The target is the bacterial protein uL22, a component of the large ribosomal subunit. Its sequence is: METTIIQRYIHTSPRKLRLVADMVRMSTPDKALEILKFTRNYASTDLKKAVESAIASGKQKGMEKINFKSVEINEGPRLKRMRAGSRGRGKPYKRRMSHIKIVLTDGKEGK

The binder is a helical miniprotein of 88 residues, with this starting sequence: SDELYEAYENAQTDEEQSQALQDIFRSLGISEMLAAYVAFLVQVQLQYEDESAFEGVDFDEVKKRFLGIESSEEAREISRETKAELEQ

The two are predicted to dock like this:
Amino acid sequence: METTIIQRYIHTSPRKLRLVADMVRMSTPDKALEILKFTRNYASTDLKKAVESAIASGKQKGMEKINFKSVEINEGPRLKRMRAGSRGRGKPYKRRMSHIKIVLTDGKEGK
Amino acid sequence: SDELYEAYENAQTDEEQSQALQDIFRSLGISEMLAAYVAFLVQVQLQYEDESAFEGVDFDEVKKRFLGIESSEEAREISRETKAELEQ
Repeated sequence: METTIIQRYIHTSPRKLRLVADMVRMSTPDKALEILKFTRNYASTDLKKAVESAIASGKQKGMEKINFKSVEINEGPRLKRMRAGSRGRGKPYKRRMSHIKIVLTDGKEGK
Repeated sequence: SDELYEAYENAQTDEEQSQALQDIFRSLGISEMLAAYVAFLVQVQLQYEDESAFEGVDFDEVKKRFLGIESSEEAREISRETKAELEQ
């Protein structure tokens, strides 16, 4: 069996999320959550939430011995509404958005 | 274990921190080679205050240097397939 979680419009850059994804995709989902305890940035939090959602989805389907099949980060639309020409002066920041796709499998047929 | 986490928190150099992380990850059942790679990435994430510091970094090249050639090629192929599916 397989389960797929797609989380769209994440307010974290694809580059930062891919680094976090590289940390975890070659381990198991449970070990991934332990690894993510040692990072302290928003990219780790977003990926951690996605992994937790994927595990919960797999458990609802009755999956056991869950492993990653894929972790993919894609670029979403950019939020570039820095109020061009506006008088408001917040700190400039980059608003890059990402989509997270996680596929988990239990190694049984039926993908 | 508590002793491994204490070693991590007491680490004073990058080398000490890397070894402490590797010891923790091995205790979780992560292989030696993967533990070294993940410890490196954790250290990068902890020092990542400026996204521009990683501009131009090719993570497939990093994987090739740490883990060997075969894993990088397989991972790239899987990523390309997943990306194509999301764009449908």

The site on uL22 is mostly helical. One stretch presents R15, K16, L19, V20, D22 and M23, another presents K31, E34, I35 and F38, and the adjoining loops add S13, M26, T39, R40 and N41. Every gain, loss and neutral effect described here is a computational estimate, as is every structure.

Each candidate makes one replacement in the parent sequence, meaning the best design so far. The first parent is the starting design, which has no reliable predicted placement on the target.

V42I, in the binder's third helix, scores far above the starting design. The binder now takes up a definite position, with I42 resting against the target's M23 and F38. Valine and isoleucine are both nonpolar and branched at the beta carbon, but isoleucine is longer by one carbon. That extra reach probably helps it span two hydrophobic residues on different stretches of the site. I42 is carried forward.

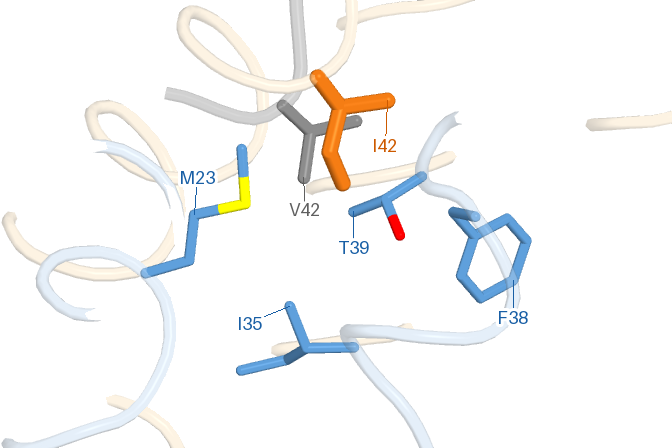
V42I beside target residues M23, I35, F38 and T39, with the old side chain in gray, the new one in orange and the target's residues in blue. The close-ups each come from a single predicted structure, whose polar contacts are dashed; a bond that most other predictions lack is treated as absent in the text.

V57Q, in the loop between the binder's third and fourth helices, is predicted to be strongly deleterious. In the parent sequence, V57 makes a backbone hydrogen bond to the target's R15, whereas the candidate has no dependable placement at all. Glutamine has the same backbone atoms, so that bond alone does not explain the loss. Valine's compact, nonpolar side chain may help hold the loop in a shape that lets the bond form. V57 stays.

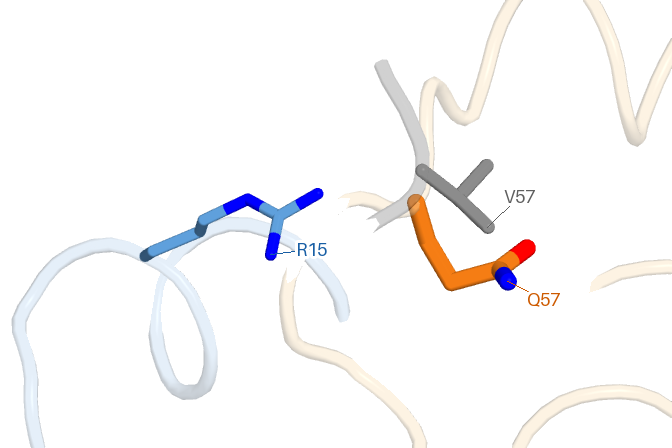
V57Q near target residue R15, with the candidate superimposed on the parent's pose.

F54Y, in the same loop, brings a predicted gain. F54 makes a backbone hydrogen bond to the target's R15 and lies against its L19. Tyrosine keeps both interactions and also settles against R15. Farther away, binder I30 picks up target K31, and binder K63 picks up target M26. A ring with a polar tip plausibly suits this spot, where a nonpolar leucine adjoins a charged arginine, although no hydrogen bond from the new hydroxyl appears. Y54 joins I42 in the parent sequence.

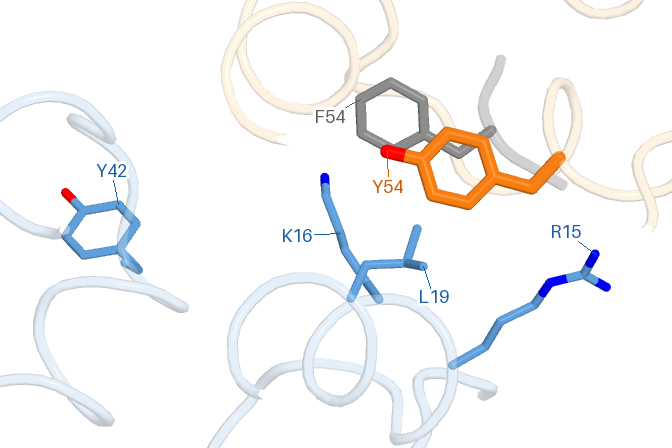
F54Y with target residues R15, K16, L19 and Y42.

I30L, in the loop after the binder's second helix, is predicted to be neutral. Isoleucine touches the target's K31 and I35, while leucine reaches only I35. Elsewhere, binder Y54 adds a contact with target K16. The two isomers have the same size and differ in where they branch, and either seems to cover I35 adequately. The parent keeps I30.

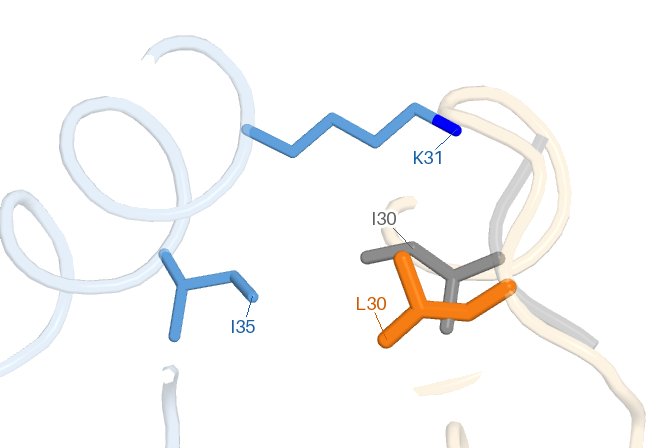
I30L with target residues K31 and I35.

With Y37K, in the third helix, the candidate scores far below the parent sequence. Y37 hydrogen-bonds to the target's D22 and leans on its M26, and with lysine there the modelled complex becomes unreliable. A positive charge might look like a natural partner for aspartate. Lysine, however, is flexible and has no flat ring, so it probably cannot both cover the methionine and hold a hydrogen-bond donor in place. Y37 is retained.

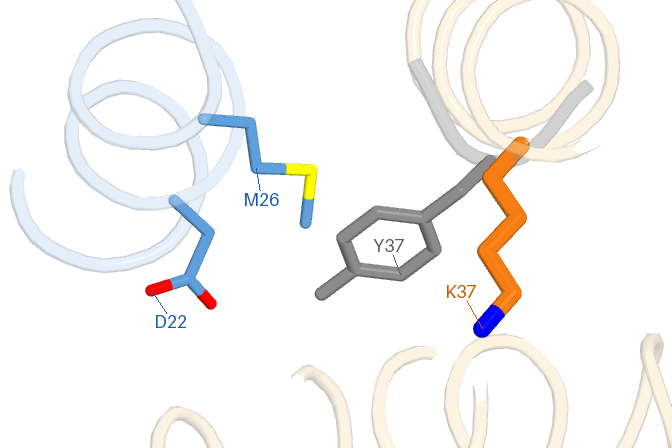
Y37K with target residues D22 and M26.

F59Y, in the fourth helix, gives a large predicted loss. Either ring contacts the target's L19, but other pairs come apart: binder Y37 leaves target M26, binder L41 leaves target D22, and binder Y54 no longer rests against target R15. A hydroxyl is costly to bury without a partner, and accommodating this one may shift the binder. The same chemical change gives a predicted gain at position 54, which shows how much the surroundings matter. F59 stays.

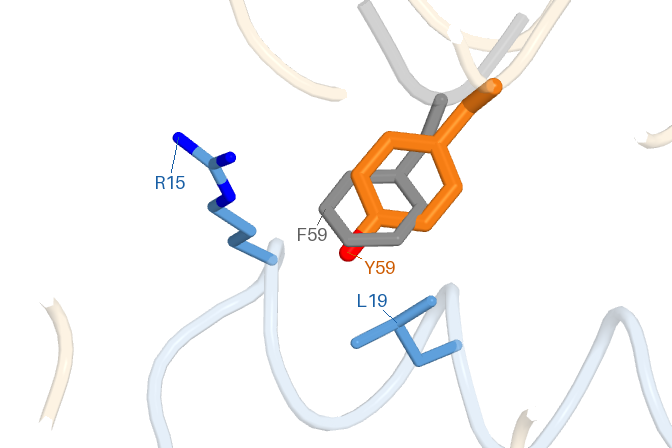
F59Y with target residues R15 and L19.

F25Y, in the second helix, is predicted to be very harmful. Both side chains sit against the target's I35 and F38. Binder L41 loses contact with target D22, and binder K63 moves away from the similarly charged target R25, changes that hardly account for so large a drop. A likely cause is that the tyrosine hydroxyl must give up water to enter a nonpolar patch that offers little in return. The parent keeps F25.

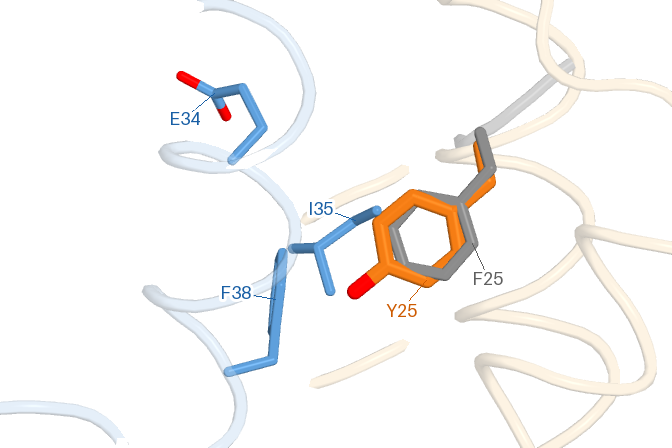
F25Y with target residues E34, I35 and F38.

I30F, in the loop after the second helix, scores below the parent sequence. Phenylalanine keeps isoleucine's contacts with the target's K31 and I35 and extends to its S27. Binder E51 also gains a salt bridge to target R96, binder Y54 reaches target K16, and binder K63 draws away from target R25. In the middle of the site, however, the binder's L41 and Q45 lose the target's D22 and M23, respectively. Since leucine is tolerated here, the ring's bulk may be tilting the binder and trading central contacts for peripheral ones. I30 remains.

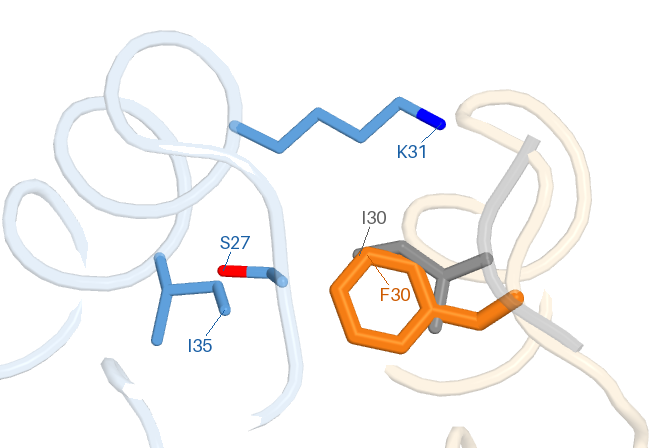
I30F with target residues S27, K31 and I35.

A large predicted loss follows from K63Y, in the fourth helix. K63 lies along the target's D22 and M26 and forms a salt bridge with D22, although it also sits near the target's positive R25. Tyrosine would remove that repulsion, but it gives up the salt bridge and puts a rigid ring in place of a flexible chain. The candidate cannot be placed with any certainty, which suggests that lysine's fit and charge pairing outweigh the nearby like charge. K63 is kept.

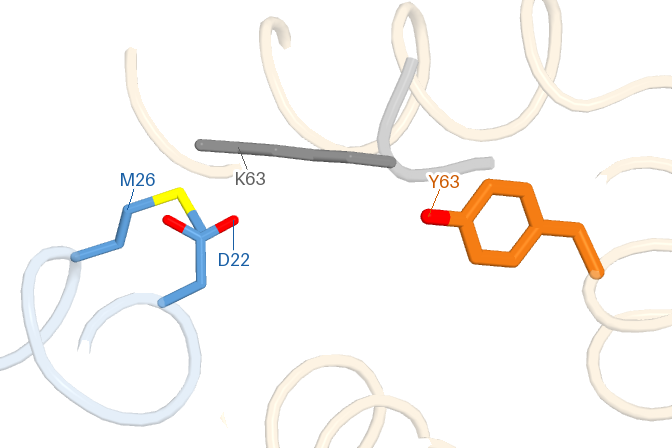
K63Y near target residues D22 and M26, with the candidate superimposed on the parent's pose.

L34K, early in the third helix, is predicted to be harmless but no improvement. Lysine touches the target's M26 just as leucine does, presumably through the hydrocarbon part of its side chain while the charged tip stays in water. Nearby contacts reshuffle: binder V38 gains M26 as binder K63 loses it, and binder I30 exchanges target K31 for S27. The parent sequence continues with L34.

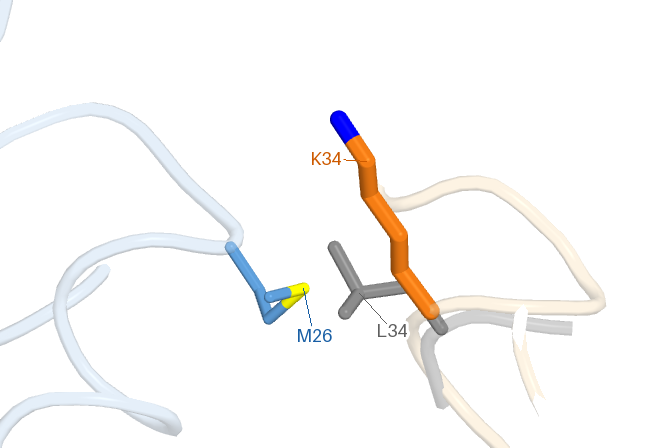
L34K with target residue M26.

E9Q, in the first helix, scores about level with the parent. E9 only grazes the target's R40, and glutamine makes no lasting contact with the target. Binder I30 also slips off target K31. If the glutamate and arginine formed an important pair, removing the charge should carry a cost, so their attraction seems to contribute little. E9 is left in place.

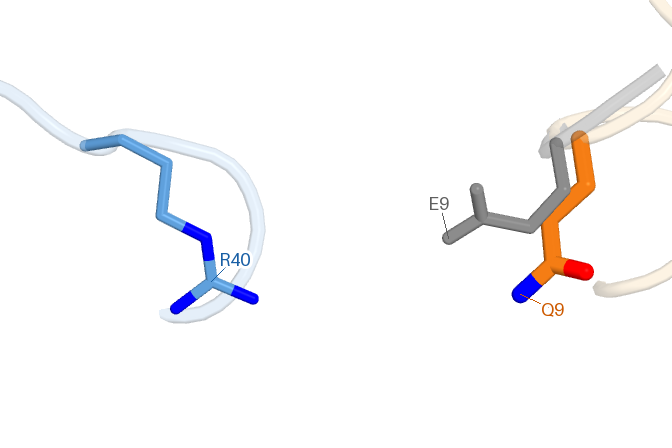
E9Q with target residue R40.

Y37H, in the third helix, is predicted to be highly deleterious. Where tyrosine bonds to the target's D22 and covers its M26, histidine leaves the binder without a well-defined position. Histidine is aromatic and can donate a hydrogen bond, but it is shorter and its ring is more polar. It probably cannot reach the aspartate while also shielding the methionine. Y37 stays.

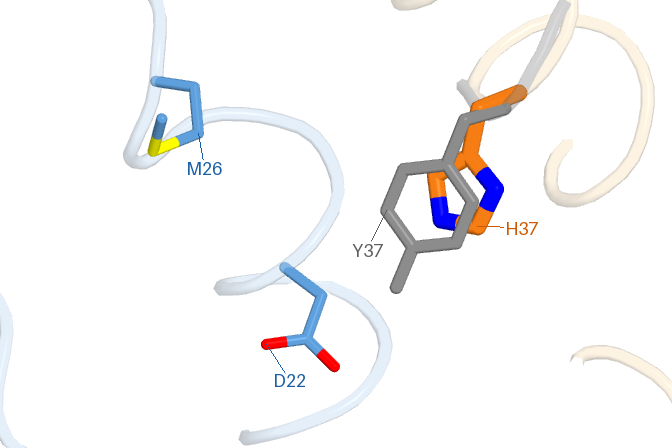
Y37H with target residues D22 and M26.

I42V, which restores the starting residue in the third helix, produces a predicted loss. I42 touches the target's M23, F38 and T39, and valine keeps only F38 and T39. Binder Q45 loses M23 too. New contacts form at the target's loop, where the binder's Q45 and L46 meet T39 and Q45 makes a backbone hydrogen bond to N41, but they apparently do not compensate. This supports the idea that isoleucine's value lies in reaching M23. The effect is smaller than that of V42I, perhaps because Y54 now helps steady the complex. I42 is retained.

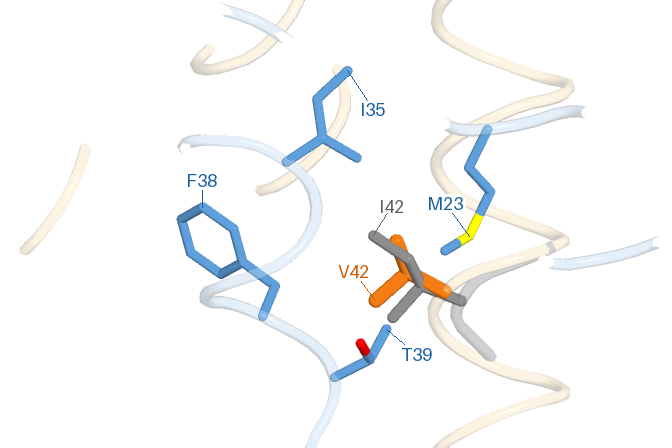
I42V with target residues M23, I35, F38 and T39.

The loop replacement Y54A scores far below the parent sequence. Y54 lies against the target's R15 and L19 and makes a backbone hydrogen bond to R15, while the alanine candidate yields no trustworthy arrangement of the two proteins. Alanine could in principle still make the backbone bond, but a methyl group covers very little surface. Phenylalanine and tyrosine both support a defined complex, so the ring appears to be the main requirement. Y54 stays.

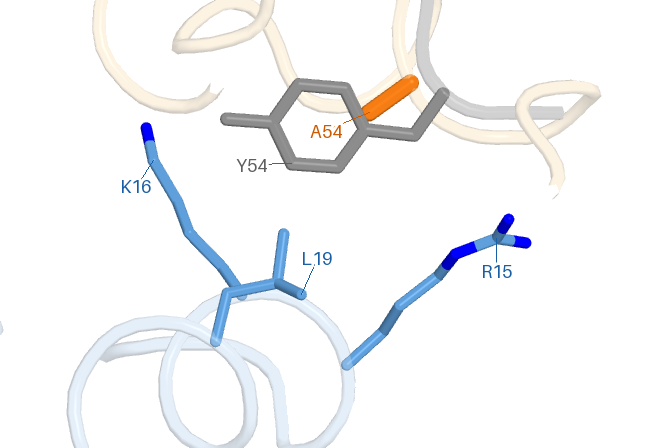
Y54A near target residues R15, K16 and L19, with the candidate superimposed on the parent's pose.

L28G, at the end of the second helix, is predicted to be severely harmful. L28 rests against the target's E34, and with glycine the binder's placement becomes uncertain. Glycine removes the side chain entirely, and its flexible backbone tends to destabilize helices. The loss could therefore come from the missing contact, a loosened helix or both. The parent keeps L28.

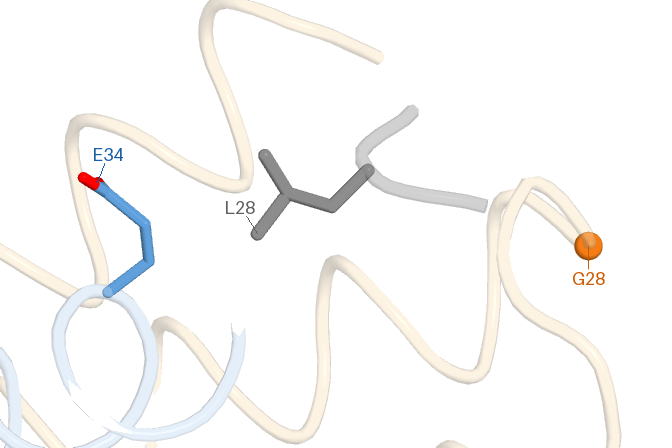
L28G near target residue E34, with the candidate superimposed on the parent's pose.

L46N, near the end of the third helix, is predicted to be beneficial. Leucine merely brushes the target's F38 and R40. Asparagine hydrogen-bonds to the backbone of both and fits closely against R40. Where a helix gives way to a loop, as the target's does here, some backbone groups lack helical partners, and a short amide is well suited to satisfying them. These bonds are the likeliest source of the gain. Binder K63 also moves away from target R25, which may help, while binder I30 loses target K31. N46 enters the parent sequence.

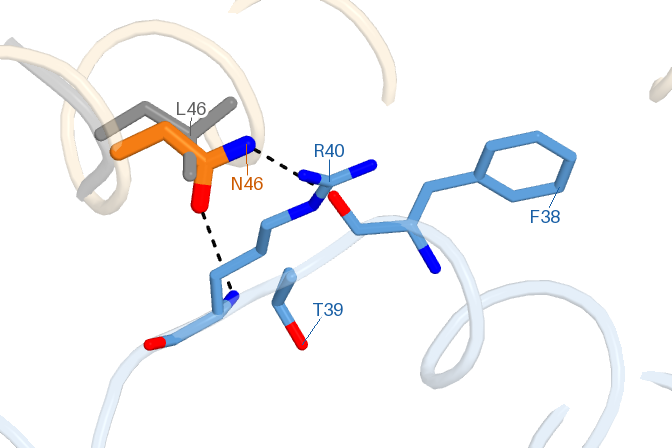
L46N with target residues F38, T39 and R40.

Y37F, in the third helix of this new parent, brings a large predicted loss. Tyrosine contacts the target's D22 and M26 and hydrogen-bonds to D22, whereas phenylalanine keeps only M26. Around target K31, binder G29 takes over a backbone hydrogen bond from L28 and binder I30 regains contact. Binder I42 also loses target T39. Because only the hydroxyl is removed, this is the clearest indication that the bond to D22 matters. Together with the lysine and histidine results, it suggests a need for a donor held at the far end of a ring of tyrosine's length. Y37 is kept.

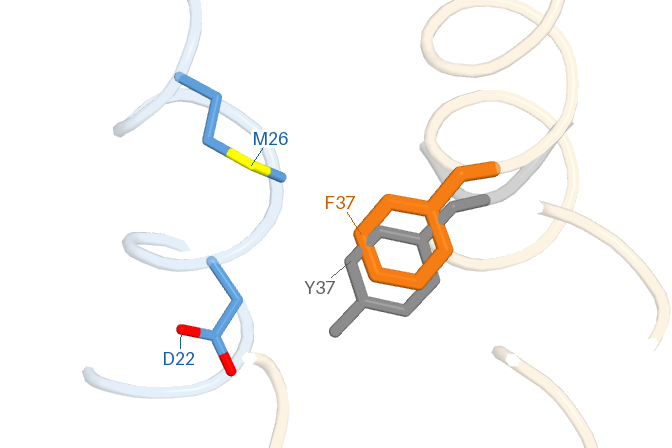
Y37F with target residues D22 and M26.

The loop replacement I30L, now made with N46 present, scores about the same as the parent sequence. Both isomers touch only the target's I35. Binder L28 loses contact with target E34, and binder V38 with target I35, at no evident cost. That hints that the damage from L28G involves more than the E34 contact. I30 stays.

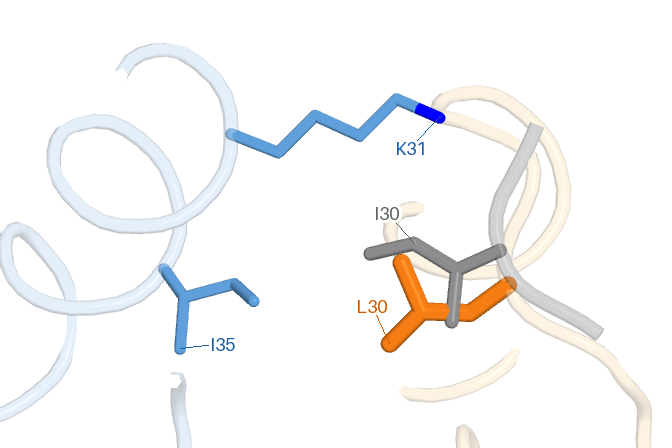
I30L in the N46 background, with target residues K31 and I35.

The best design overall carries V42I, F54Y and L46N. It scores far above the starting design, and its interface is predicted with confidence. Its sequence is: SDELYEAYENAQTDEEQSQALQDIFRSLGISEMLAAYVAFLIQVQNQYEDESAYEGVDFDEVKKRFLGIESSEEAREISRETKAELEQ

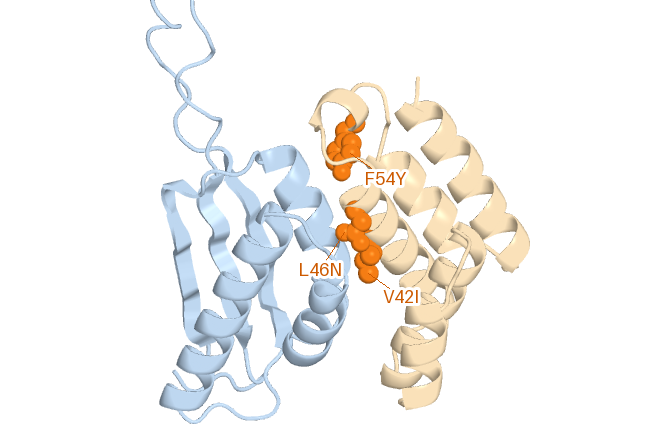
The whole final complex, with the target in pale blue, the binder in pale orange and the side chains changed by V42I, L46N and F54Y as orange spheres.

The predictions favor a binder that covers the target's M23, I35 and F38 with well-fitted nonpolar side chains. On the binder, that means isoleucine over the shorter valine at 42, and phenylalanine over tyrosine at 25. The binder's Y5, Y8, L21, I24, V38 and L41 complete this surface in the model, though no candidate tests them. At the target's R15 and L19, the predictions favor an aromatic ring at binder position 54, preferably tyrosine, along with valine at 57 and phenylalanine at 59.

The favored polar groups each have a definite partner. The target's D22 takes a hydrogen bond from binder Y37 and a salt bridge from binder K63, and the backbone of the target's F38 and R40 pairs with binder N46. The margins are more forgiving, accepting glutamine at binder position 9, leucine at 30 and lysine at 34.

The changes to avoid in the binder, by these predictions, are an added hydroxyl at 25 or 59, glycine at 28, phenylalanine at 30, alanine at 54, glutamine at 57, and replacements that give up either polar link to the target's D22.